# Shaping a nanobody to an HPt domain

The surface our nanobody covers is mostly helical, a patch of aromatic and aliphatic side chains bordered by acidic ones. It belongs to an HPt domain-containing protein from Candidatus Marinimicrobia.

Target: MTEDYLNDPEFIIIRREYLDDLRAKAPENLASAQAGNFEPVRTFGHNLKGNGTSFGFQRISELGADIEKAAIEGAQDILLDRLPKLIEFLGEVTL

Starting nanobody: QVQLQESGGGLVQPGGSLRLSCAASGTSLHLFLTGWYRQAPGKERELVASIINLDLFRYAESVEGRFTISRDNVKNTLYLQMNSLKPEDTAMYYCRDYARGSWGQGTQVTVSS

Predicted structure:
Amino acid sequence: MTEDYLNDPEFIIIRREYLDDLRAKAPENLASAQAGNFEPVRTFGHNLKGNGTSFGFQRISELGADIEKAAIEGAQDILLDRLPKLIEFLGEVTL
Amino acid sequence: QVQLQESGGGLVQPGGSLRLSCAASGTSLHLFLTGWYRQAPGKERELVASIINLDLFRYAESVEGRFTISRDNVKNTLYLQMNSLKPEDTAMYYCRDYARGSWGQGTQVTVSS
Repeated sequence: MTEDYLNDPEFIIIRREYLDDLRAKAPENLASAQAGNFEPVRTFGHNLKGNGTSFGFQRISELGADIEKAAIEGAQDILLDRLPKLIEFLGEVTL
Repeated sequence: QVQLQESGGGLVQPGGSLRLSCAASGTSLHLFLTGWYRQAPGKERELVASIINLDLFRYAESVEGRFTISRDNVKNTLYLQMNSLKPEDTAMYYCRDYARGSWGQGTQVTVSS
């Protein structure tokens, strides 16, 4: 049927900008998590959970849900595991 | 079936403001799968504004700083606030639902000096 919206040339531009924004923000959020500053990390995870699938990246939404939950619970060890996995995924994905 | 209805266009003097609305019937608008486009006479449709992230928005360079995209979750309506309008902003303005690939009928914005 239609995966066509994900491959619409104008939406591909939007999807690339989404990925580039995350590539810039993920290292900043890793640093915040390392410093024990979880509030911006919670917001980051919430946004990933809510928008990743819409841009065609279910893995981003899954990581976002984990990151949001860990930030709410203060689970720094989980954040320091999941945020590098997000960074790795963002480095592997190409449009 | 989703039908998109744009409204809020009109005739305005340079420097004026308008707020466009896009409402969907039948189902909710997708926040990230709906955006604003415009088409001036004799030109290709161009993206005007979209929501990339909850704190990041894309705007065409020609409208950045003057236009603001937003959404009212209660009314399920996407907005485009247009300030400091210029004659170059004269166009038919459309909202688009990427998932359905459809366009509304559009709302005309005319900025005349």

Every structure and outcome here is computed, with no measurement behind it. Numbering runs sequentially along each chain, without an antibody scheme. Substitutions are always in the binder, and each round builds on the running best, initially the starting nanobody.

## Round 1: F32L+I52K+D55Y

We begin with F32, against target N51 and F55; I52, against target I14, E17 and Y18; and D55, which pairs with target K25 but lies near the like-charged D21. With these substitutions introduced, predicted affinity falls sharply. No reliable pose emerges, perhaps partly because lysine brings charge into a largely hydrophobic spot.

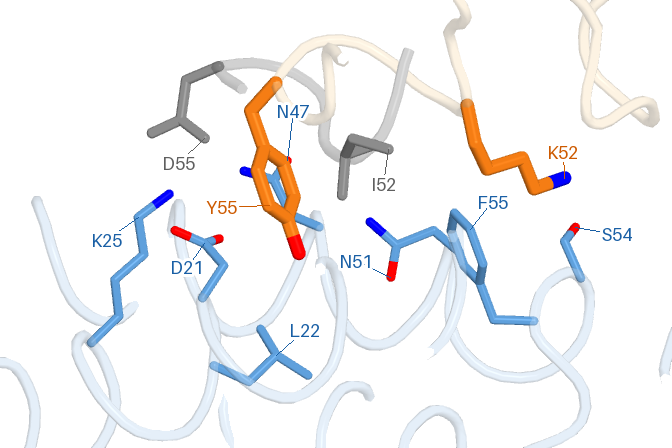
I52K and D55Y, overlaid on the earlier pose near target D21, K25 and F55, with old side chains gray, new ones orange and target residues blue. The close-ups each come from a single predicted structure, whose polar contacts are dashed; the text follows the consensus of the predictions, so the two can differ.

## Round 2: R58K

R58 lies along target E17 and forms a salt bridge with it. The variant's predicted affinity, set against the running best, comes out about even. Lysine preserves both interactions, and binder R96 picks up target E10. Either positive side chain seems to serve, and we keep arginine for now.

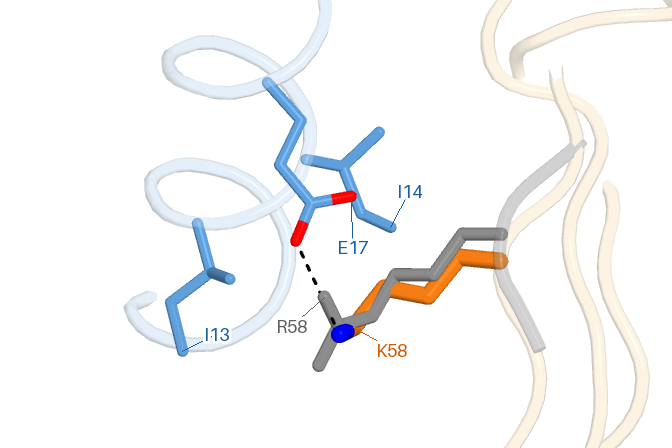
R58K beside target I13, I14 and E17.

## Round 3: N53G+R58K+A99M

N53 hydrogen-bonds to target D21 and N51, R58 pairs with target E17, and A99 grazes target Y5. The modelled complex is likely far looser than with the running best, and its geometry is uncertain. Since R58K alone is neutral, suspicion falls on the other two substitutions.

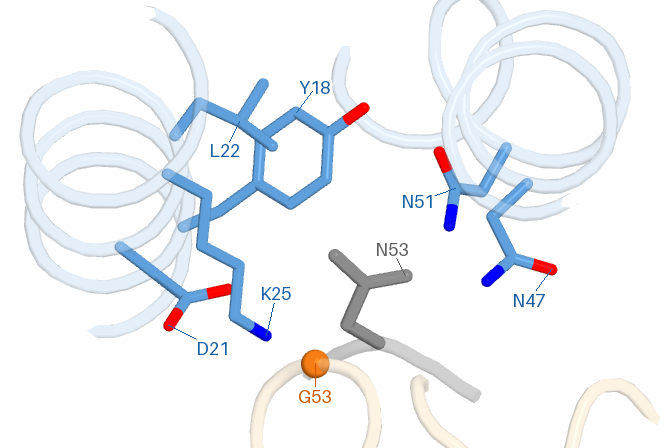
N53G near target Y18, D21 and N51.

## Round 4: I51L+Y98I+A99M

Binder I51 and A99 only brush target F55 and Y5, respectively, while Y98 rests on target Y5 and F11. The trio leaves us with a much weaker predicted binder, which cannot be placed with confidence. Losing the broad aromatic ring at 98 is one plausible cause.

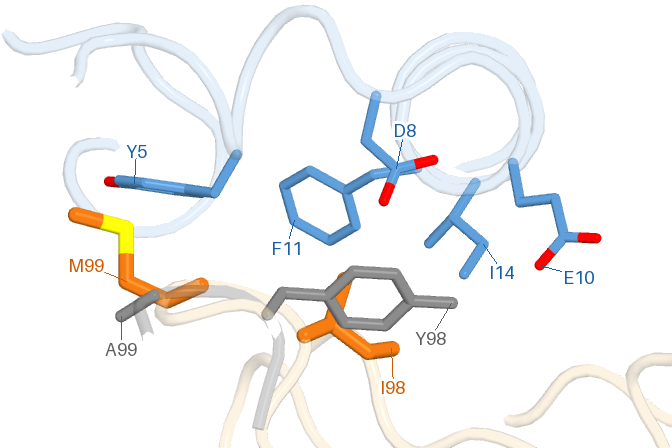
Y98I and A99M, overlaid on the earlier pose near target Y5 and F11.

## Round 5: R58K+R96K+G101M

R58 pairs with target E17 and R96 with target D8, while G101 makes no lasting contact. With these substitutions, the predicted hold on the target tightens, giving a new running best. K58 keeps its bridge, K96 reaches both D8 and E10, and M101 lies against target D4, Y5 and D8. Binder Y98 also settles against E10. The added CDR3 contacts probably help, though we cannot apportion the credit.

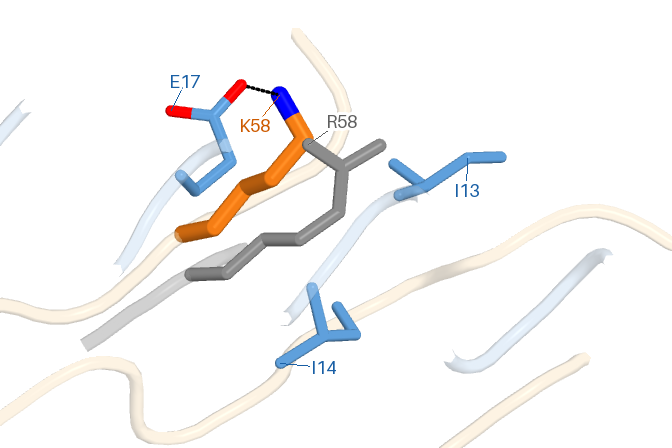
R58K with target I13, I14 and E17.

## Round 6: S50E+D55I+Y98L

S50 skims target I14, D55 pairs with target K25 near D21, and Y98 now covers target E10, F11 and I14. With these three replaced, computed affinity drops steeply, and no dependable pose is found. A lost salt bridge, a lost ring or a new charge beside I14 could each contribute.

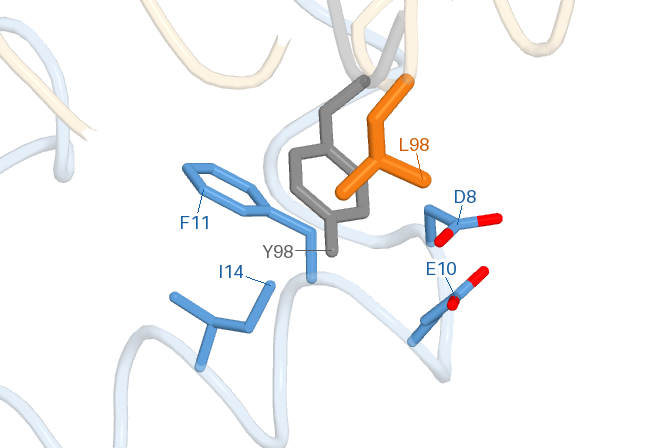
Y98L near target E10, F11 and I14.

## Round 7: L33I

L33, in CDR1, leans on target F11. In predicted affinity, the variant comes out far behind the running best. Yet isoleucine keeps F11 and adds target F55, so the contacts do not explain the loss.

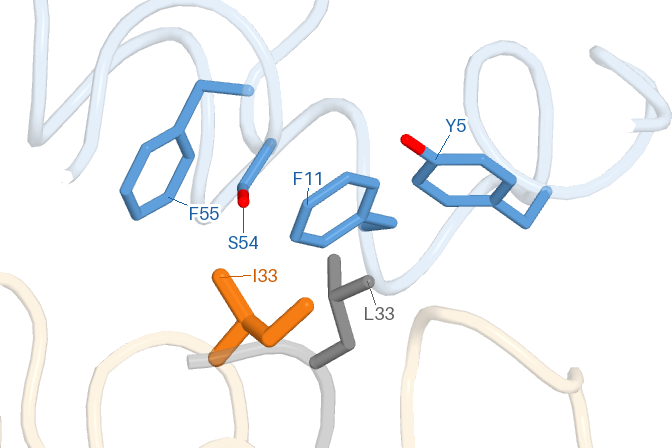
L33I beside target F11 and F55.

## Round 8: S50I+N53F+K58P

S50 just reaches target I14, N53 hydrogen-bonds to target D21 and N51, and K58 pairs with target E17. The predicted complex is likely much looser, with no trustworthy arrangement. Proline cannot make the salt bridge, and the two bulkier side chains may crowd the interface.

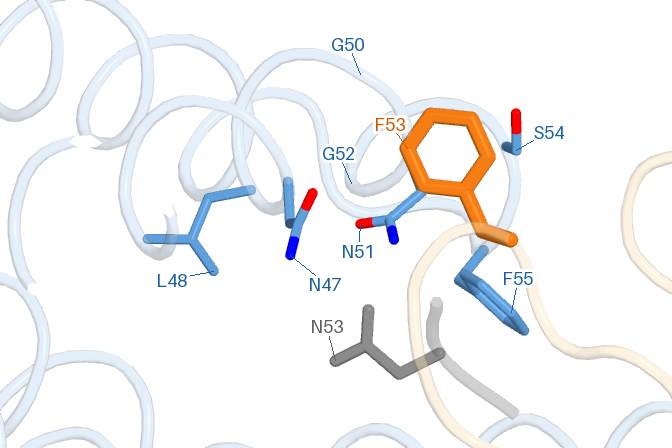
N53F, overlaid on the earlier pose near target N47, N51 and F55.

## Round 9: I52Y+K58R+A99R

I52 sits against target I14, E17 and Y18, K58 against target E17, and A99 at the edge of target Y5. These substitutions leave a far weaker predicted binder, its position unresolved. Arginine has already served at 58, so bulk at 52 or charge at 99 is the likelier problem.

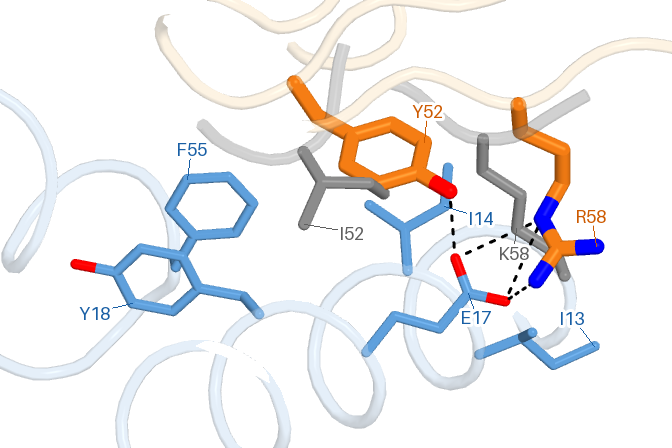
I52Y and K58R near target I14, E17 and Y18.

## Round 10: N53T

Back to N53 and its hydrogen bonds with target D21 and N51. With N53T, the modelled hold tightens, and this becomes the running best. Threonine gives up those bonds and nestles against target Y18. Binder I52 gains target F55, L54 lets go of target N47, and D55 no longer crowds target D21. Better packing and less charge repulsion plausibly outweigh the lost contacts.

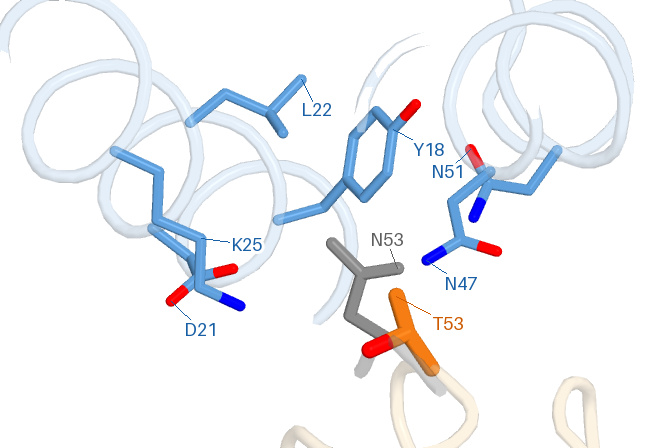
N53T beside target Y18, D21 and N51.

## Round 11: L29I+H30S+A99I

L29 and H30 have no persistent target contact, and A99 now touches target M1. With the three substitutions introduced, predicted affinity falls. I29 and S30 stay clear, and I99 touches M1 and Y5, but K96 loses target E10 and M101 loses target D8. Those CDR3 losses may outweigh the new contact.

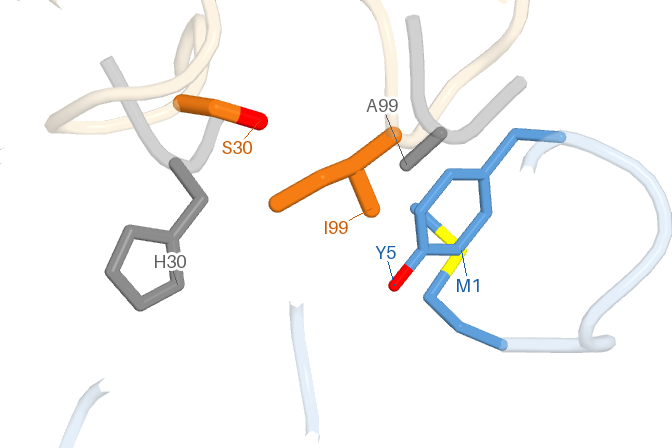
A99I and H30S, with target M1 and Y5.

## Round 12: I52V+D55N+A99I

I52 spans target I14, E17, Y18 and F55, D55 pairs with target K25, and A99 meets target M1. This variant's computed affinity trails far behind the running best, and no convincing pose appears. Valine may underfill its site, and asparagine removes the charge facing K25.

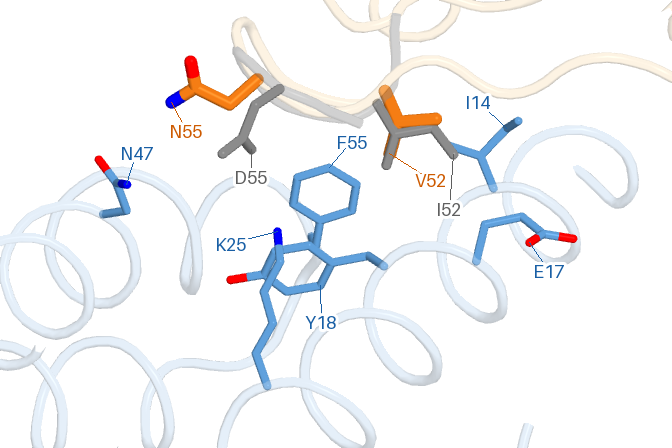
I52V and D55N near target I14, Y18 and K25.

## Round 13: A99I

Here only A99, next to target M1, changes. The modelled complex is likely looser than with the running best. I99 touches target Y5 instead, while binder I52 loses target Y18. In this setting, the larger side chain may disturb packing elsewhere.

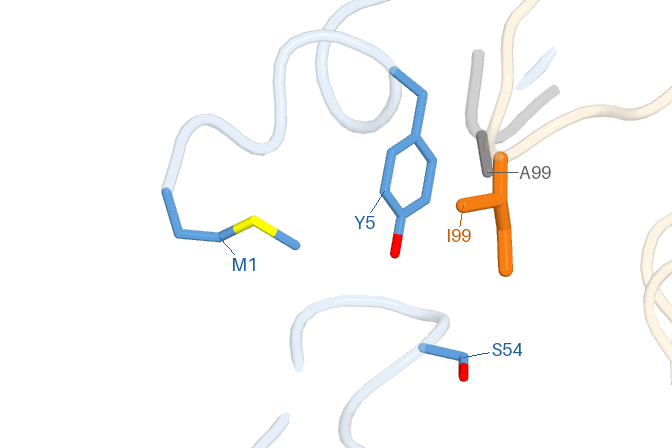
A99I near target M1, Y5 and S54.

## Round 14: L56I+K96Y+Y98L

L56 rests on target D21, K96 bridges target D8 and E10, and Y98 covers target E10, F11 and I14. The substitutions leave a much poorer predicted binder, without a credible pose. Removing both the positive charge and the original ring from CDR3 probably costs too much.

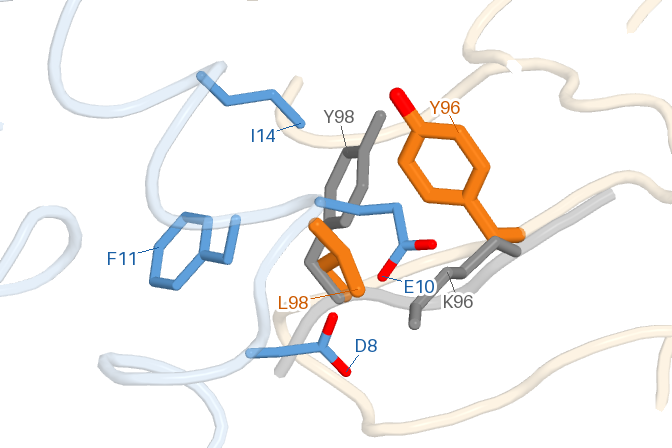
Y98L and K96Y near target D8, E10 and F11.

## Round 15: I52F+L54G+Y98F

I52 contacts target I14, E17, Y18 and F55, L54 has no steady partner, and Y98 contacts target E10, F11 and I14. With these substitutions, the predicted hold loosens greatly. The binder shifts: F52 keeps only I14 and F55, F98 loses E10, and G54 grazes target N47. Binder F32 loses target N51 and F55, and T53 loses Y18. A ring at 52 may be too bulky for the original fit.

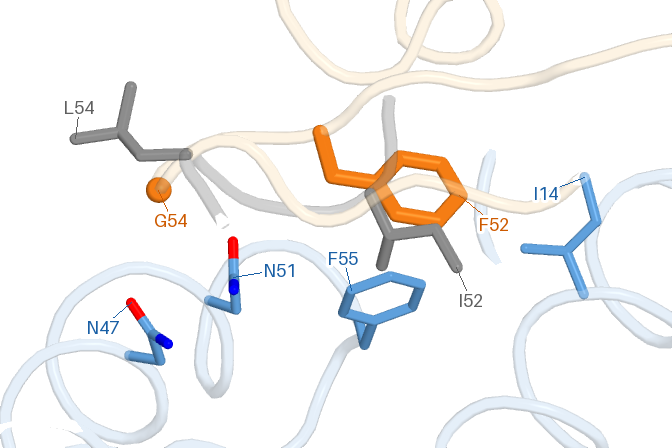
I52F and L54G near target I14, N47 and F55, with the old binder laid onto the new pose.

## Round 16: H30S+L33I+A99I

H30 has no regular partner, L33 touches target F11, and A99 touches target M1. With all three replaced, predicted affinity rises, making this the running best. S30 stays clear, I33 meets target F11 and F55, and I99 meets target Y5, F11 and S54. Meanwhile, binder F32 loses F55 and K96 loses E10.

Notice that each isoleucine alone was a setback. Together they may pack around F11 in a way neither manages separately, although S30 could contribute, and L33I was first tried before T53 arrived.

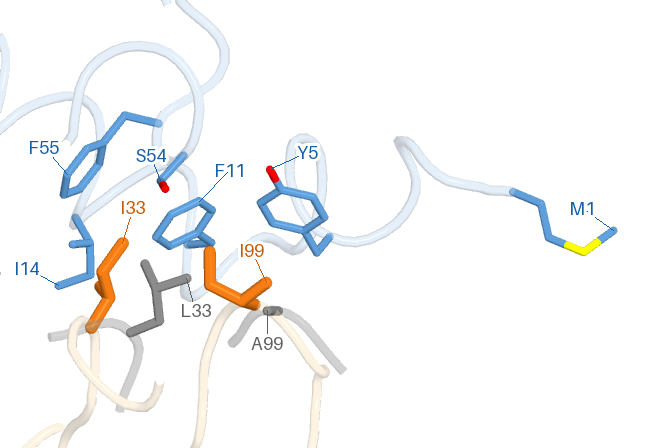
L33I and A99I near target Y5, F11, S54 and F55.

## Round 17: I52M+K96Y+M101Y

I52 lies against target I14, E17, Y18 and F55, K96 pairs with target D8, and M101 covers target D4, Y5 and D8. The variant's predicted affinity comes out far behind the running best, with its placement in doubt. Tyrosine cannot replace the salt bridge at 96, and the other substitutions may upset the packing.

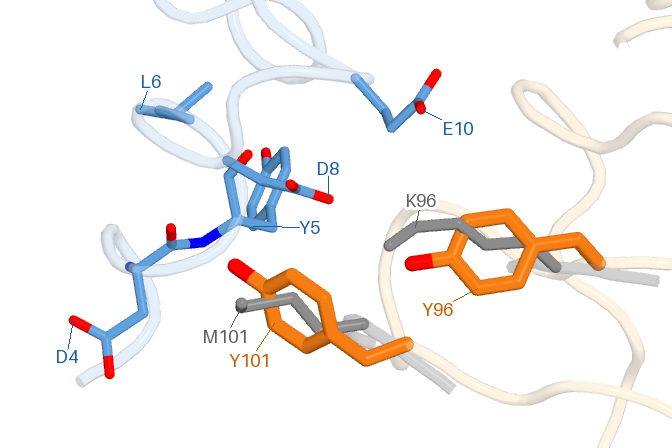
M101Y and K96Y near target D4, Y5 and D8.

## What this target wants

The best design overall comes from round 16 and carries H30S+L33I+N53T+R58K+R96K+A99I+G101M. It is predicted to bind far better than the start, with a confidently modelled interface.

Final nanobody: QVQLQESGGGLVQPGGSLRLSCAASGTSLSLFITGWYRQAPGKERELVASIITLDLFKYAESVEGRFTISRDNVKNTLYLQMNSLKPEDTAMYYCKDYIRMSWGQGTQVTVSS

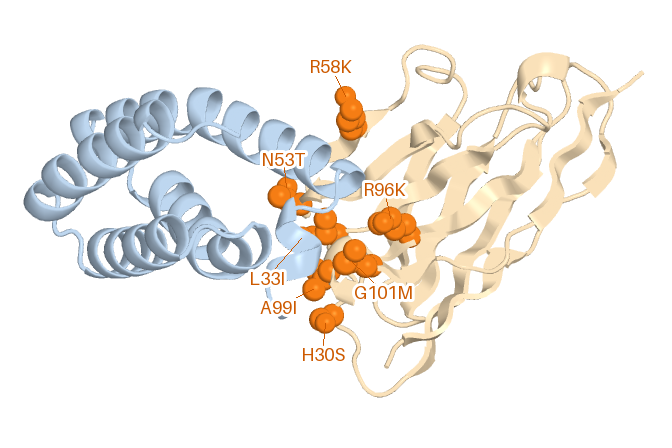
The final complex, with the target pale blue, the binder pale orange and side chains that differ from the start as orange spheres.

The predictions favor compact, branched side chains in the center: binder I52 against target I14, E17, Y18 and F55, and T53 against Y18 and F55. They favor I33 and I99 as a pair around target F11, with Y98 covering E10, F11 and I14, and M101 reaching D4, Y5 and D8.

Around that center, they favor complementary charges: binder K96 for target D8, lysine or arginine at 58 for target E17, and D55 for target K25.

They argue against introducing either isoleucine of the pair alone, removing those charges, or replacing I52 or Y98. The last two cautions are less certain, because those changes always came with other substitutions.